# Nanobody edits against a Nitrospira PepSY domain-containing protein

The target was a PepSY domain-containing protein from Nitrospira.

Target sequence: MGLTFRRRGGRVLAALLALAWEVGPPPLWANPAQDRLAAMSEVERSEALAVFVESGGHSCRTVARTFFQGEDAKGNVFWDVECTGGESYVVVIKNDVPGSTRVMTCRRLRAVAGAGCFKKLE

Starting nanobody: EVQLVESGGGLVQTGGSLRLSCTASGSVSSIYGMGWYRQVPGTQYELVAGINNDGRTEYEDSVKGRFTISRDNAKNTLYLQMNSLKPEDTGMYYCAGLLWFPLRRSWGQGTQVTVSS

Structure prediction before any mutation:
Amino acid sequence: MGLTFRRRGGRVLAALLALAWEVGPPPLWANPAQDRLAAMSEVERSEALAVFVESGGHSCRTVARTFFQGEDAKGNVFWDVECTGGESYVVVIKNDVPGSTRVMTCRRLRAVAGAGCFKKLE
Amino acid sequence: EVQLVESGGGLVQTGGSLRLSCTASGSVSSIYGMGWYRQVPGTQYELVAGINNDGRTEYEDSVKGRFTISRDNAKNTLYLQMNSLKPEDTGMYYCAGLLWFPLRRSWGQGTQVTVSS
Repeated sequence: MGLTFRRRGGRVLAALLALAWEVGPPPLWANPAQDRLAAMSEVERSEALAVFVESGGHSCRTVARTFFQGEDAKGNVFWDVECTGGESYVVVIKNDVPGSTRVMTCRRLRAVAGAGCFKKLE
Repeated sequence: EVQLVESGGGLVQTGGSLRLSCTASGSVSSIYGMGWYRQVPGTQYELVAGINNDGRTEYEDSVKGRFTISRDNAKNTLYLQMNSLKPEDTGMYYCAGLLWFPLRRSWGQGTQVTVSS
């Protein structure tokens, strides 16, 4: 019983080996503060975002609503907060190792970037 | 609550070294990540170096190879070793932490670093 061997599969094997080099480790790290905020109930999230607004030097005793604007190309995330009887703010949570944050009024966001709060990022 | 107190700033000549310290007290087990931020007058705060609970570190490009962030968990103290200092490193340096429970930001009072020519 003779063994028949075909040698036309060399390119297919090489192509499969070439795909193996794509297995390199993913370079991106999750934004862990965003993972935490997204998993919260609406009540918990409102309380946390109000605290971020206050740590930024603003007053926010009660939250009327929050809104997830989205994330930019760097993985920074934008949460909007409407403070009852006061201004609305965007809380920016930076995608960096220590979890840096910024807070600005929605009025300032429109003036600087032409973007509105309570709308998804494009 | 977590309180942060910085120390170790001062006046140093170009090429010199300083070691900044930030001692945390209170509910320190809730700290997720900490960093050193600096402000040159008239500018926003910028991250200089950061570290998280996993021990991952991050540096601003202009300080890589010159500055080292580290943590001593037994003393609840964050350090910034600053070597080969340049006049452009002059500024007010702040320690800040992100707390997990409750989720909030805590800042120290700042320490001045001045690098003379």

All structures and binding outcomes here were predicted by computation, and none was measured.

## CDR2 and CDR3

The first design carried G50A in the binder's CDR2 (numbering is sequential along each chain), where Gly50 only grazed target Val97 and Pro98. Predicted binding was far weaker than for the starting nanobody, which remained the reference. No reliable complex emerged, perhaps because even a methyl group crowded this target loop.

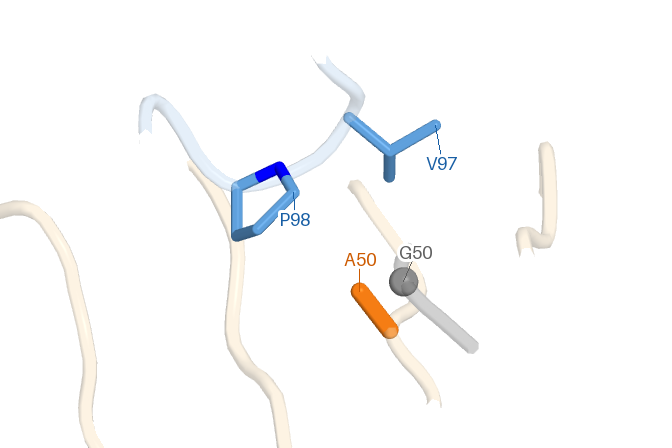
G50A beside Val97 and Pro98, with the old residue gray, the new side chain orange and target residues blue. Here and below, any dashes link polar atoms that lie close in one sampled model; the description keeps to bonds found in a majority of the models.

The second design combined N53D in CDR2 with W100L in CDR3. Asn53 had no consistent target contact, while Trp100 lay against target Pro32, Ala33 and Arg36. This design scored far above the reference and replaced it, so both edits were carried forward. Asp53 likewise found no lasting partner. Leu100 kept the Pro32 contact and a hydrogen bond from its backbone to Arg36, while binder Leu98 reached Ala33 and Phe101 reached Arg36. The smaller leucine may have let CDR3 settle against this helix, although this design alone could not separate the edits.

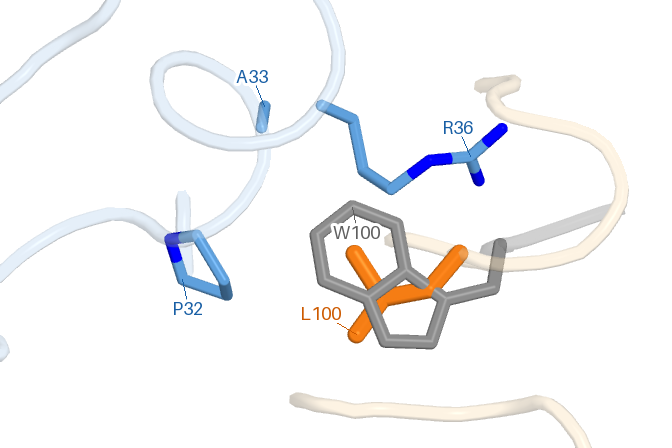
W100L beside target Pro32, Ala33 and Arg36.

Next came L100A with R105M. Leu100 touched target Pro32, while Arg105 met target Phe52 and Ser100 and hydrogen-bonded to the Gly99 backbone. The pair was predicted to impair binding severely, leaving no dependable pose. Lost packing at position 100, lost hydrogen bonding at 105, or both could have been responsible.

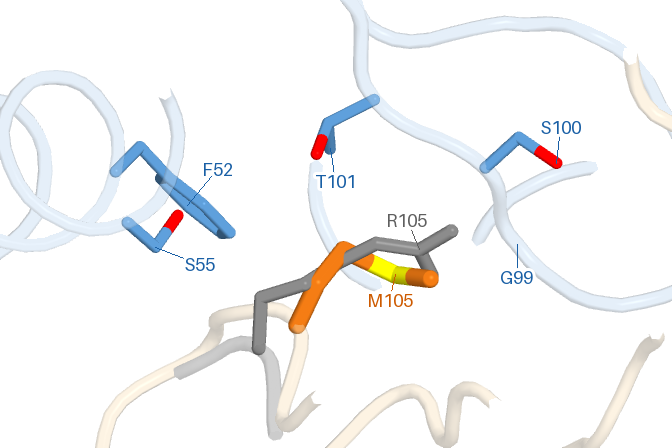
R105M laid onto the reference pose, near target Phe52, Gly99, Ser100 and Thr101.

## The target's Val97 loop and Pro32 helix

E58Y changed a CDR2 glutamate that touched target Asp96, despite their like charges, and Val97, whose backbone it also hydrogen-bonded. The design was expected to be a much weaker binder and could not be placed with confidence. Any relief of charge repulsion was apparently outweighed by the ring's bulk or loss of the hydrogen bond.

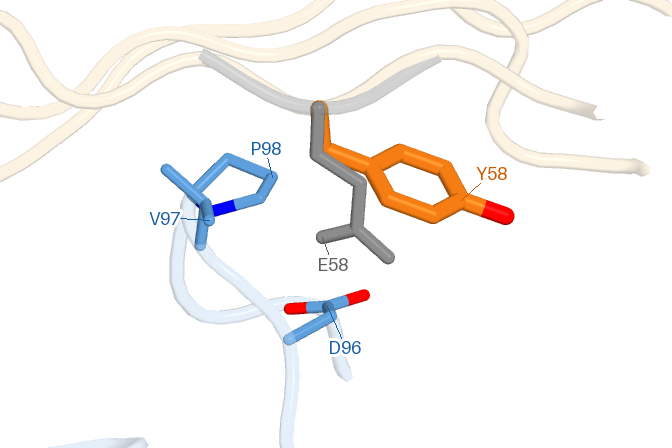
E58Y superimposed on the reference pose beside target Asp96, Val97 and Pro98.

In CDR1, G35Q replaced a glycine that lightly brushed target Pro98. Predicted binding was far weaker, and the binder's placement became uncertain. As at position 50, there may have been little room for a side chain.

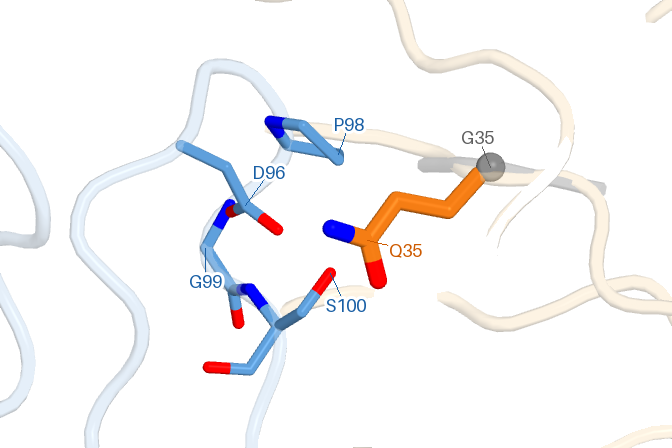
G35Q laid onto the reference pose near target Asp96, Pro98, Gly99 and Ser100.

L100Y put an aromatic ring in place of the CDR3 leucine resting on target Pro32. The design scored far below the reference and gave no convincing complex. A compact aliphatic side chain seemed to suit this helix better than a long, rigid one.

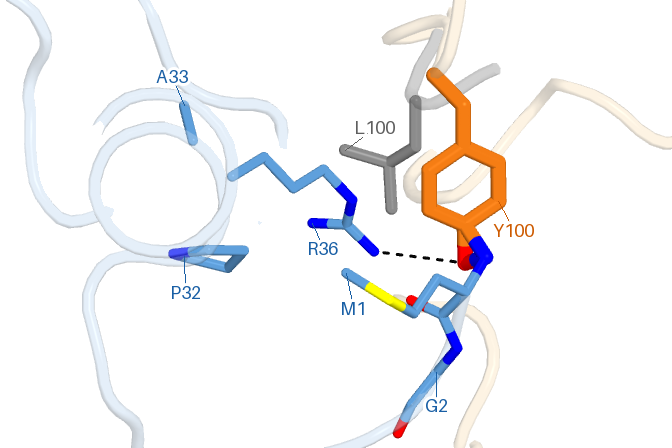
L100Y with target residues including Pro32, Ala33 and Arg36.

N52W enlarged a CDR2 residue that lay against target Val97. The edit was predicted to impair binding greatly. The nanobody adopted a different pose, with Trp52 against target Trp29 and Asp35, which suggested that the indole did not fit the original site.

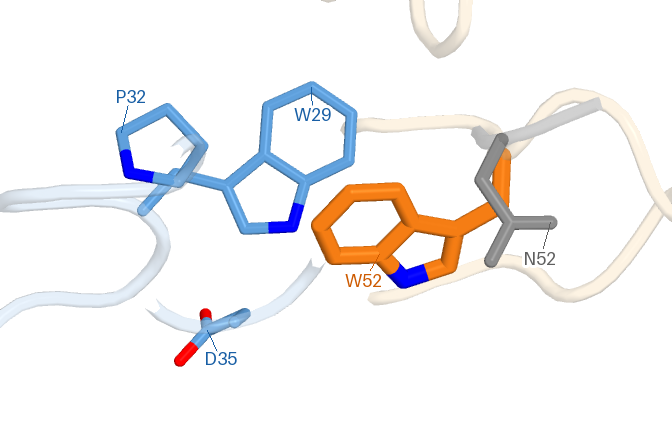
N52W near target Trp29, Pro32 and Asp35, with the reference binder laid onto the new pose.

G50D and N52S together altered two CDR2 residues facing target Val97, with Gly50 also just reaching Pro98. Predicted binding was much weaker, with no trustworthy pose. Aspartate may have crowded the loop or been repelled by target Asp96, but the serine's share remained unknown.

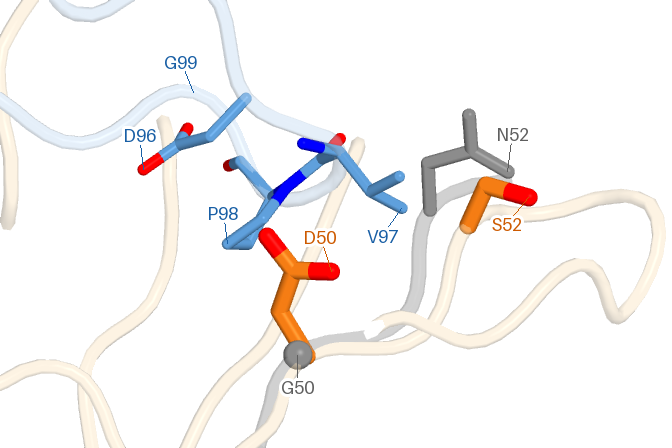
G50D and N52S overlaid on the reference pose beside target Asp96 to Gly99.

## The hydrophobic face of CDR3 and its neighbouring loops

G33N in CDR1 was paired with L103V in CDR3. Gly33 skimmed target Pro98, while Leu103 nestled among target Ala33, Arg36, Leu37, Met40 and Phe52. The design was expected to be a far weaker binder, and its pose was unresolved. Valine may have been too short for this largely hydrophobic patch, or asparagine too large beside Pro98.

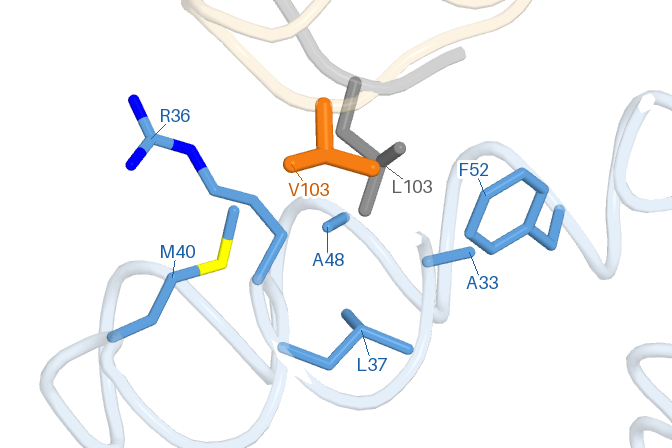
L103V among target Ala33, Arg36, Leu37, Met40 and Phe52.

L103Y and R104K changed the same leucine and its neighbour Arg104, which leaned on target Val51. The design scored far below the reference. No reliable arrangement was found, possibly because tyrosine's bulk and hydroxyl suited the leucine's site poorly, though neither edit was tested alone.

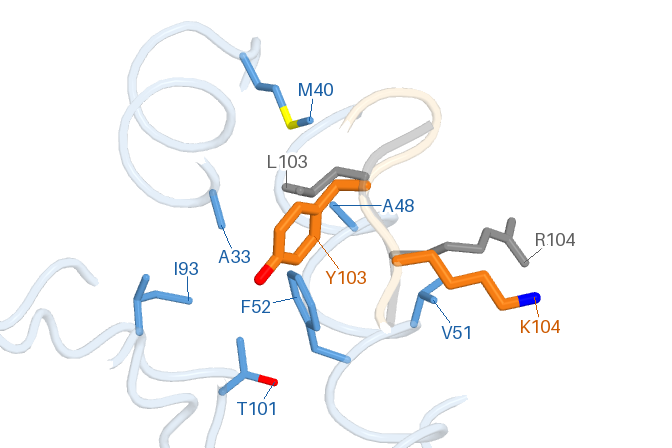
L103Y and R104K laid onto the reference pose near target Met40, Val51 and Phe52.

L98S and L100D replaced two CDR3 leucines, the first touching target Ala33, Phe52 and Gly99 and the second Pro32. Together they were predicted to impair binding severely, and the complex became uncertain. Short polar side chains probably could not cover these nonpolar surfaces.

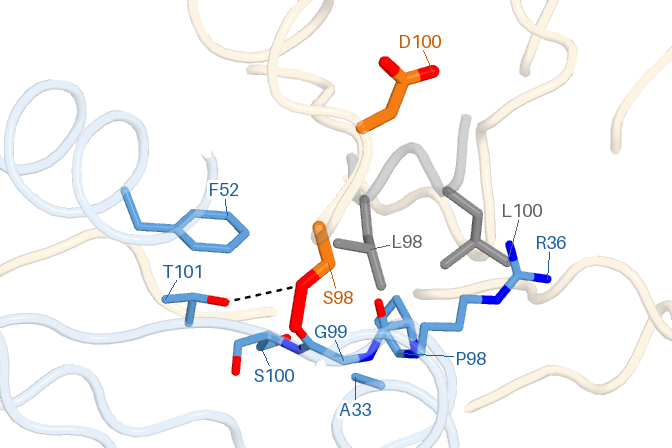
L98S and L100D with target residues including Ala33, Arg36, Phe52 and Gly99.

Another design joined Y32I in CDR1 to F101Q in CDR3. Tyr32 spanned target Pro32 and Pro98, and Phe101 lay along target Arg36. Predicted binding was far weaker. Ile32 retained only Pro32, and Gln101 scarcely reached Arg36. Binder Leu47, Leu98 and Leu103 also lost contact with target Asp96, Ala33 and Arg36, respectively. Aromatic rings pack well against proline and arginine, so removing one or both may have loosened the wider interface.

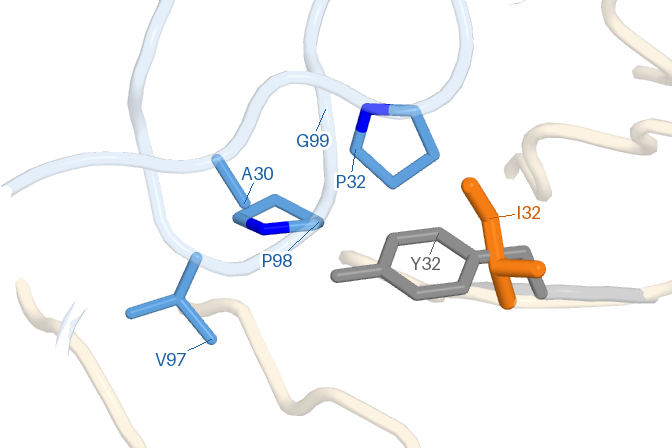
Y32I near target Pro32, Val97 and Pro98.

R56I, at a CDR2 arginine touching target Val97, was combined with L103Y at the patch around target Leu37, Met40 and Phe52. This design was expected to be a much weaker binder and lacked a credible pose. Its resemblance to the earlier Tyr103 design pointed toward the tyrosine, without clearing R56I.

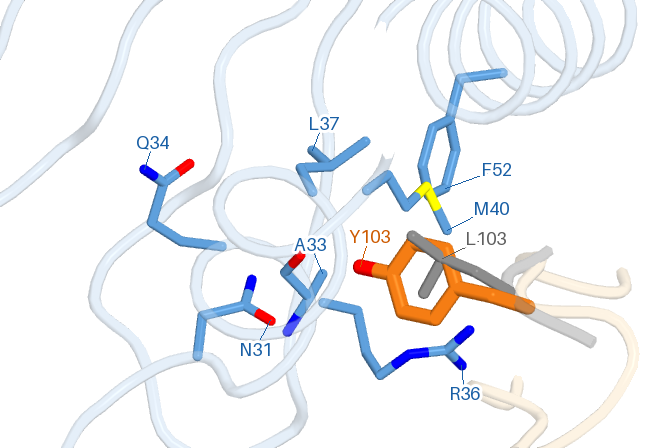
L103Y superimposed on the reference pose near target Arg36, Leu37, Met40 and Phe52.

L100W with F101G changed the adjacent CDR3 residues that rested on target Pro32 and Arg36. The design scored far below the reference, with no dependable placement. Tryptophan may have crowded the helix, while glycine may have made the loop too flexible.

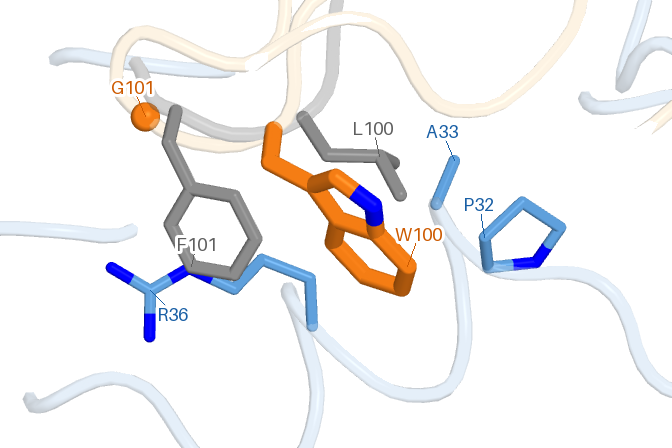
L100W and F101G beside target Pro32, Ala33 and Arg36.

Y32V alone replaced the CDR1 ring bridging target Pro32 and Pro98. Predicted binding was much weaker, and no clear binding mode emerged. Like the Ile32 design, this suggested that a short, branched side chain could not span both prolines.

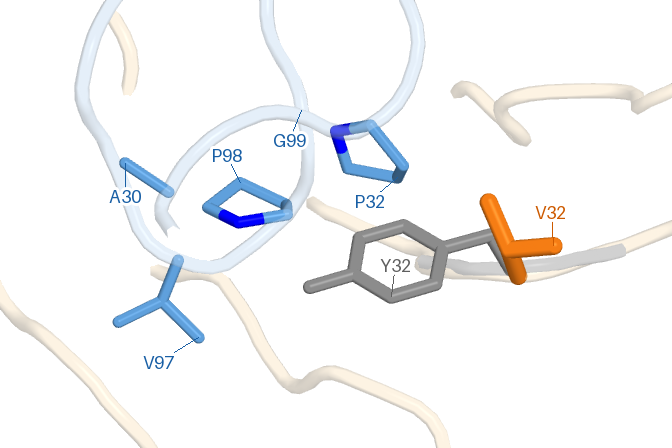
Y32V laid onto the reference pose near target Pro32 and Pro98.

## CDR3 along the target's strand and helices

R105Q changed the CDR3 arginine that touched target Phe52 and Ser100 and hydrogen-bonded to the Gly99 backbone. The edit was predicted to improve binding, and this design became the reference. Gln105 kept the Phe52 contact and hydrogen-bonded to both the side chain and backbone of target Thr101, while its own backbone bonded to target Ser55. An amide, able to donate and accept hydrogen bonds, probably matched this strand better than arginine did.

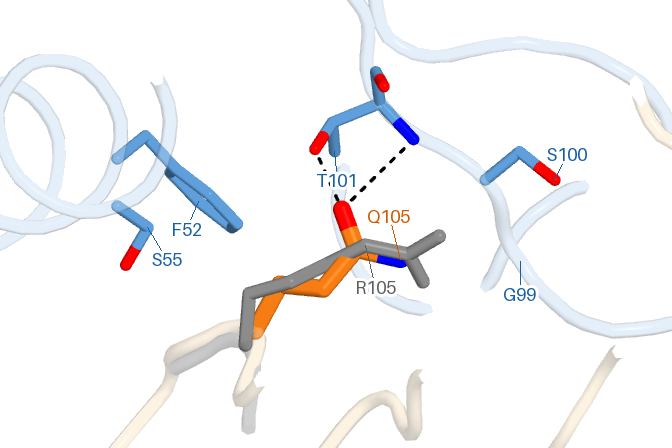
R105Q with target Phe52, Ser55, Gly99, Ser100 and Thr101.

F101V and R104K altered the binder residues lying on target Arg36 and Val51, respectively. Predicted binding was about the same, and the reference was kept. Lys104 still met Val51, whereas Val101 hardly touched Arg36 and binder Arg56 lost a contact with target Trp29. Both positions appeared tolerant, hinting that the partner edits mattered more in earlier pairs involving them.

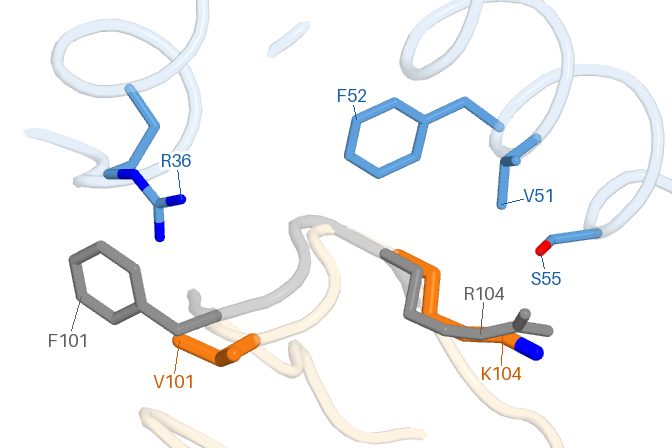
F101V and R104K near target Arg36, Val51, Phe52 and Ser55.

L100W restored the starting tryptophan in place of the leucine touching target Pro32. The design scored far below the reference. Trp100 again covered Pro32, Ala33 and Arg36, but binder Tyr32, Leu47 and Leu98 lost contact with target Pro32, Asp96 and Ala33, respectively. The large ring seemed to gain its contacts at the expense of others. This single edit supported leucine as a source of the second design's gain, while the contribution of N53D remained unknown.

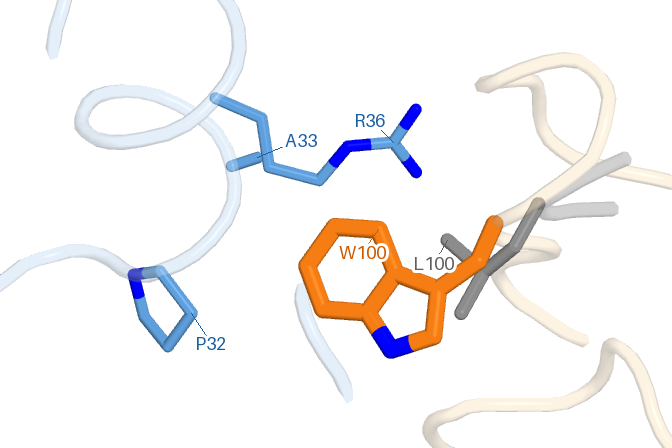
L100W beside target Pro32, Ala33 and Arg36.

## The whole interface

The best design overall carried N53D, W100L and R105Q. Its interface was confidently modelled, and it was expected to be a far stronger binder than the starting nanobody.

Final sequence: EVQLVESGGGLVQTGGSLRLSCTASGSVSSIYGMGWYRQVPGTQYELVAGINDDGRTEYEDSVKGRFTISRDNAKNTLYLQMNSLKPEDTGMYYCAGLLLFPLRQSWGQGTQVTVSS

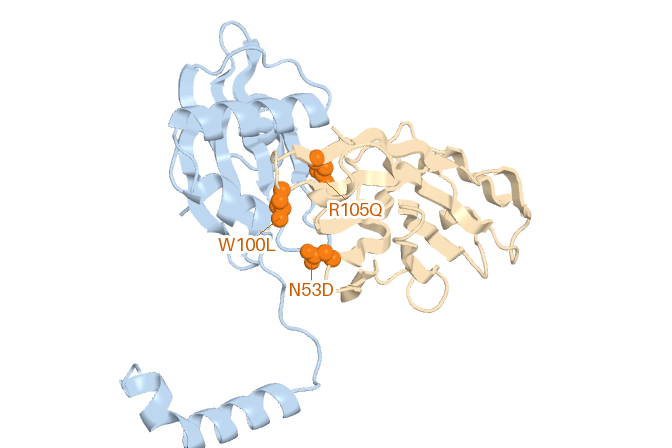
The final complex, with the target pale blue, the binder pale orange and side chains differing from the start as orange spheres.

The predictions favored a CDR3 with leucines at positions 98, 100 and 103 against the target's helices, and glutamine at 105 to hydrogen-bond with target Thr101. They also favored an aromatic Tyr32 between the target's prolines, and polar Asn52 and Glu58 beside target Val97. Support for Leu98, Leu103 and Gly33 came only from paired edits. Framework Tyr37, Gln44, Leu47 and Trp107 also contacted the target but were never varied, while binder positions 101 and 104 tolerated valine and lysine.

The predictions disfavored enlarging the binder's glycines at 33, 35 and 50, placing large rings at 52, 58, 100 or probably 103, and making the CDR3 leucines shorter or polar. Overall, they favored room for the target's loop around Pro98, medium-sized hydrophobic side chains on its helices, and an amide against its strand.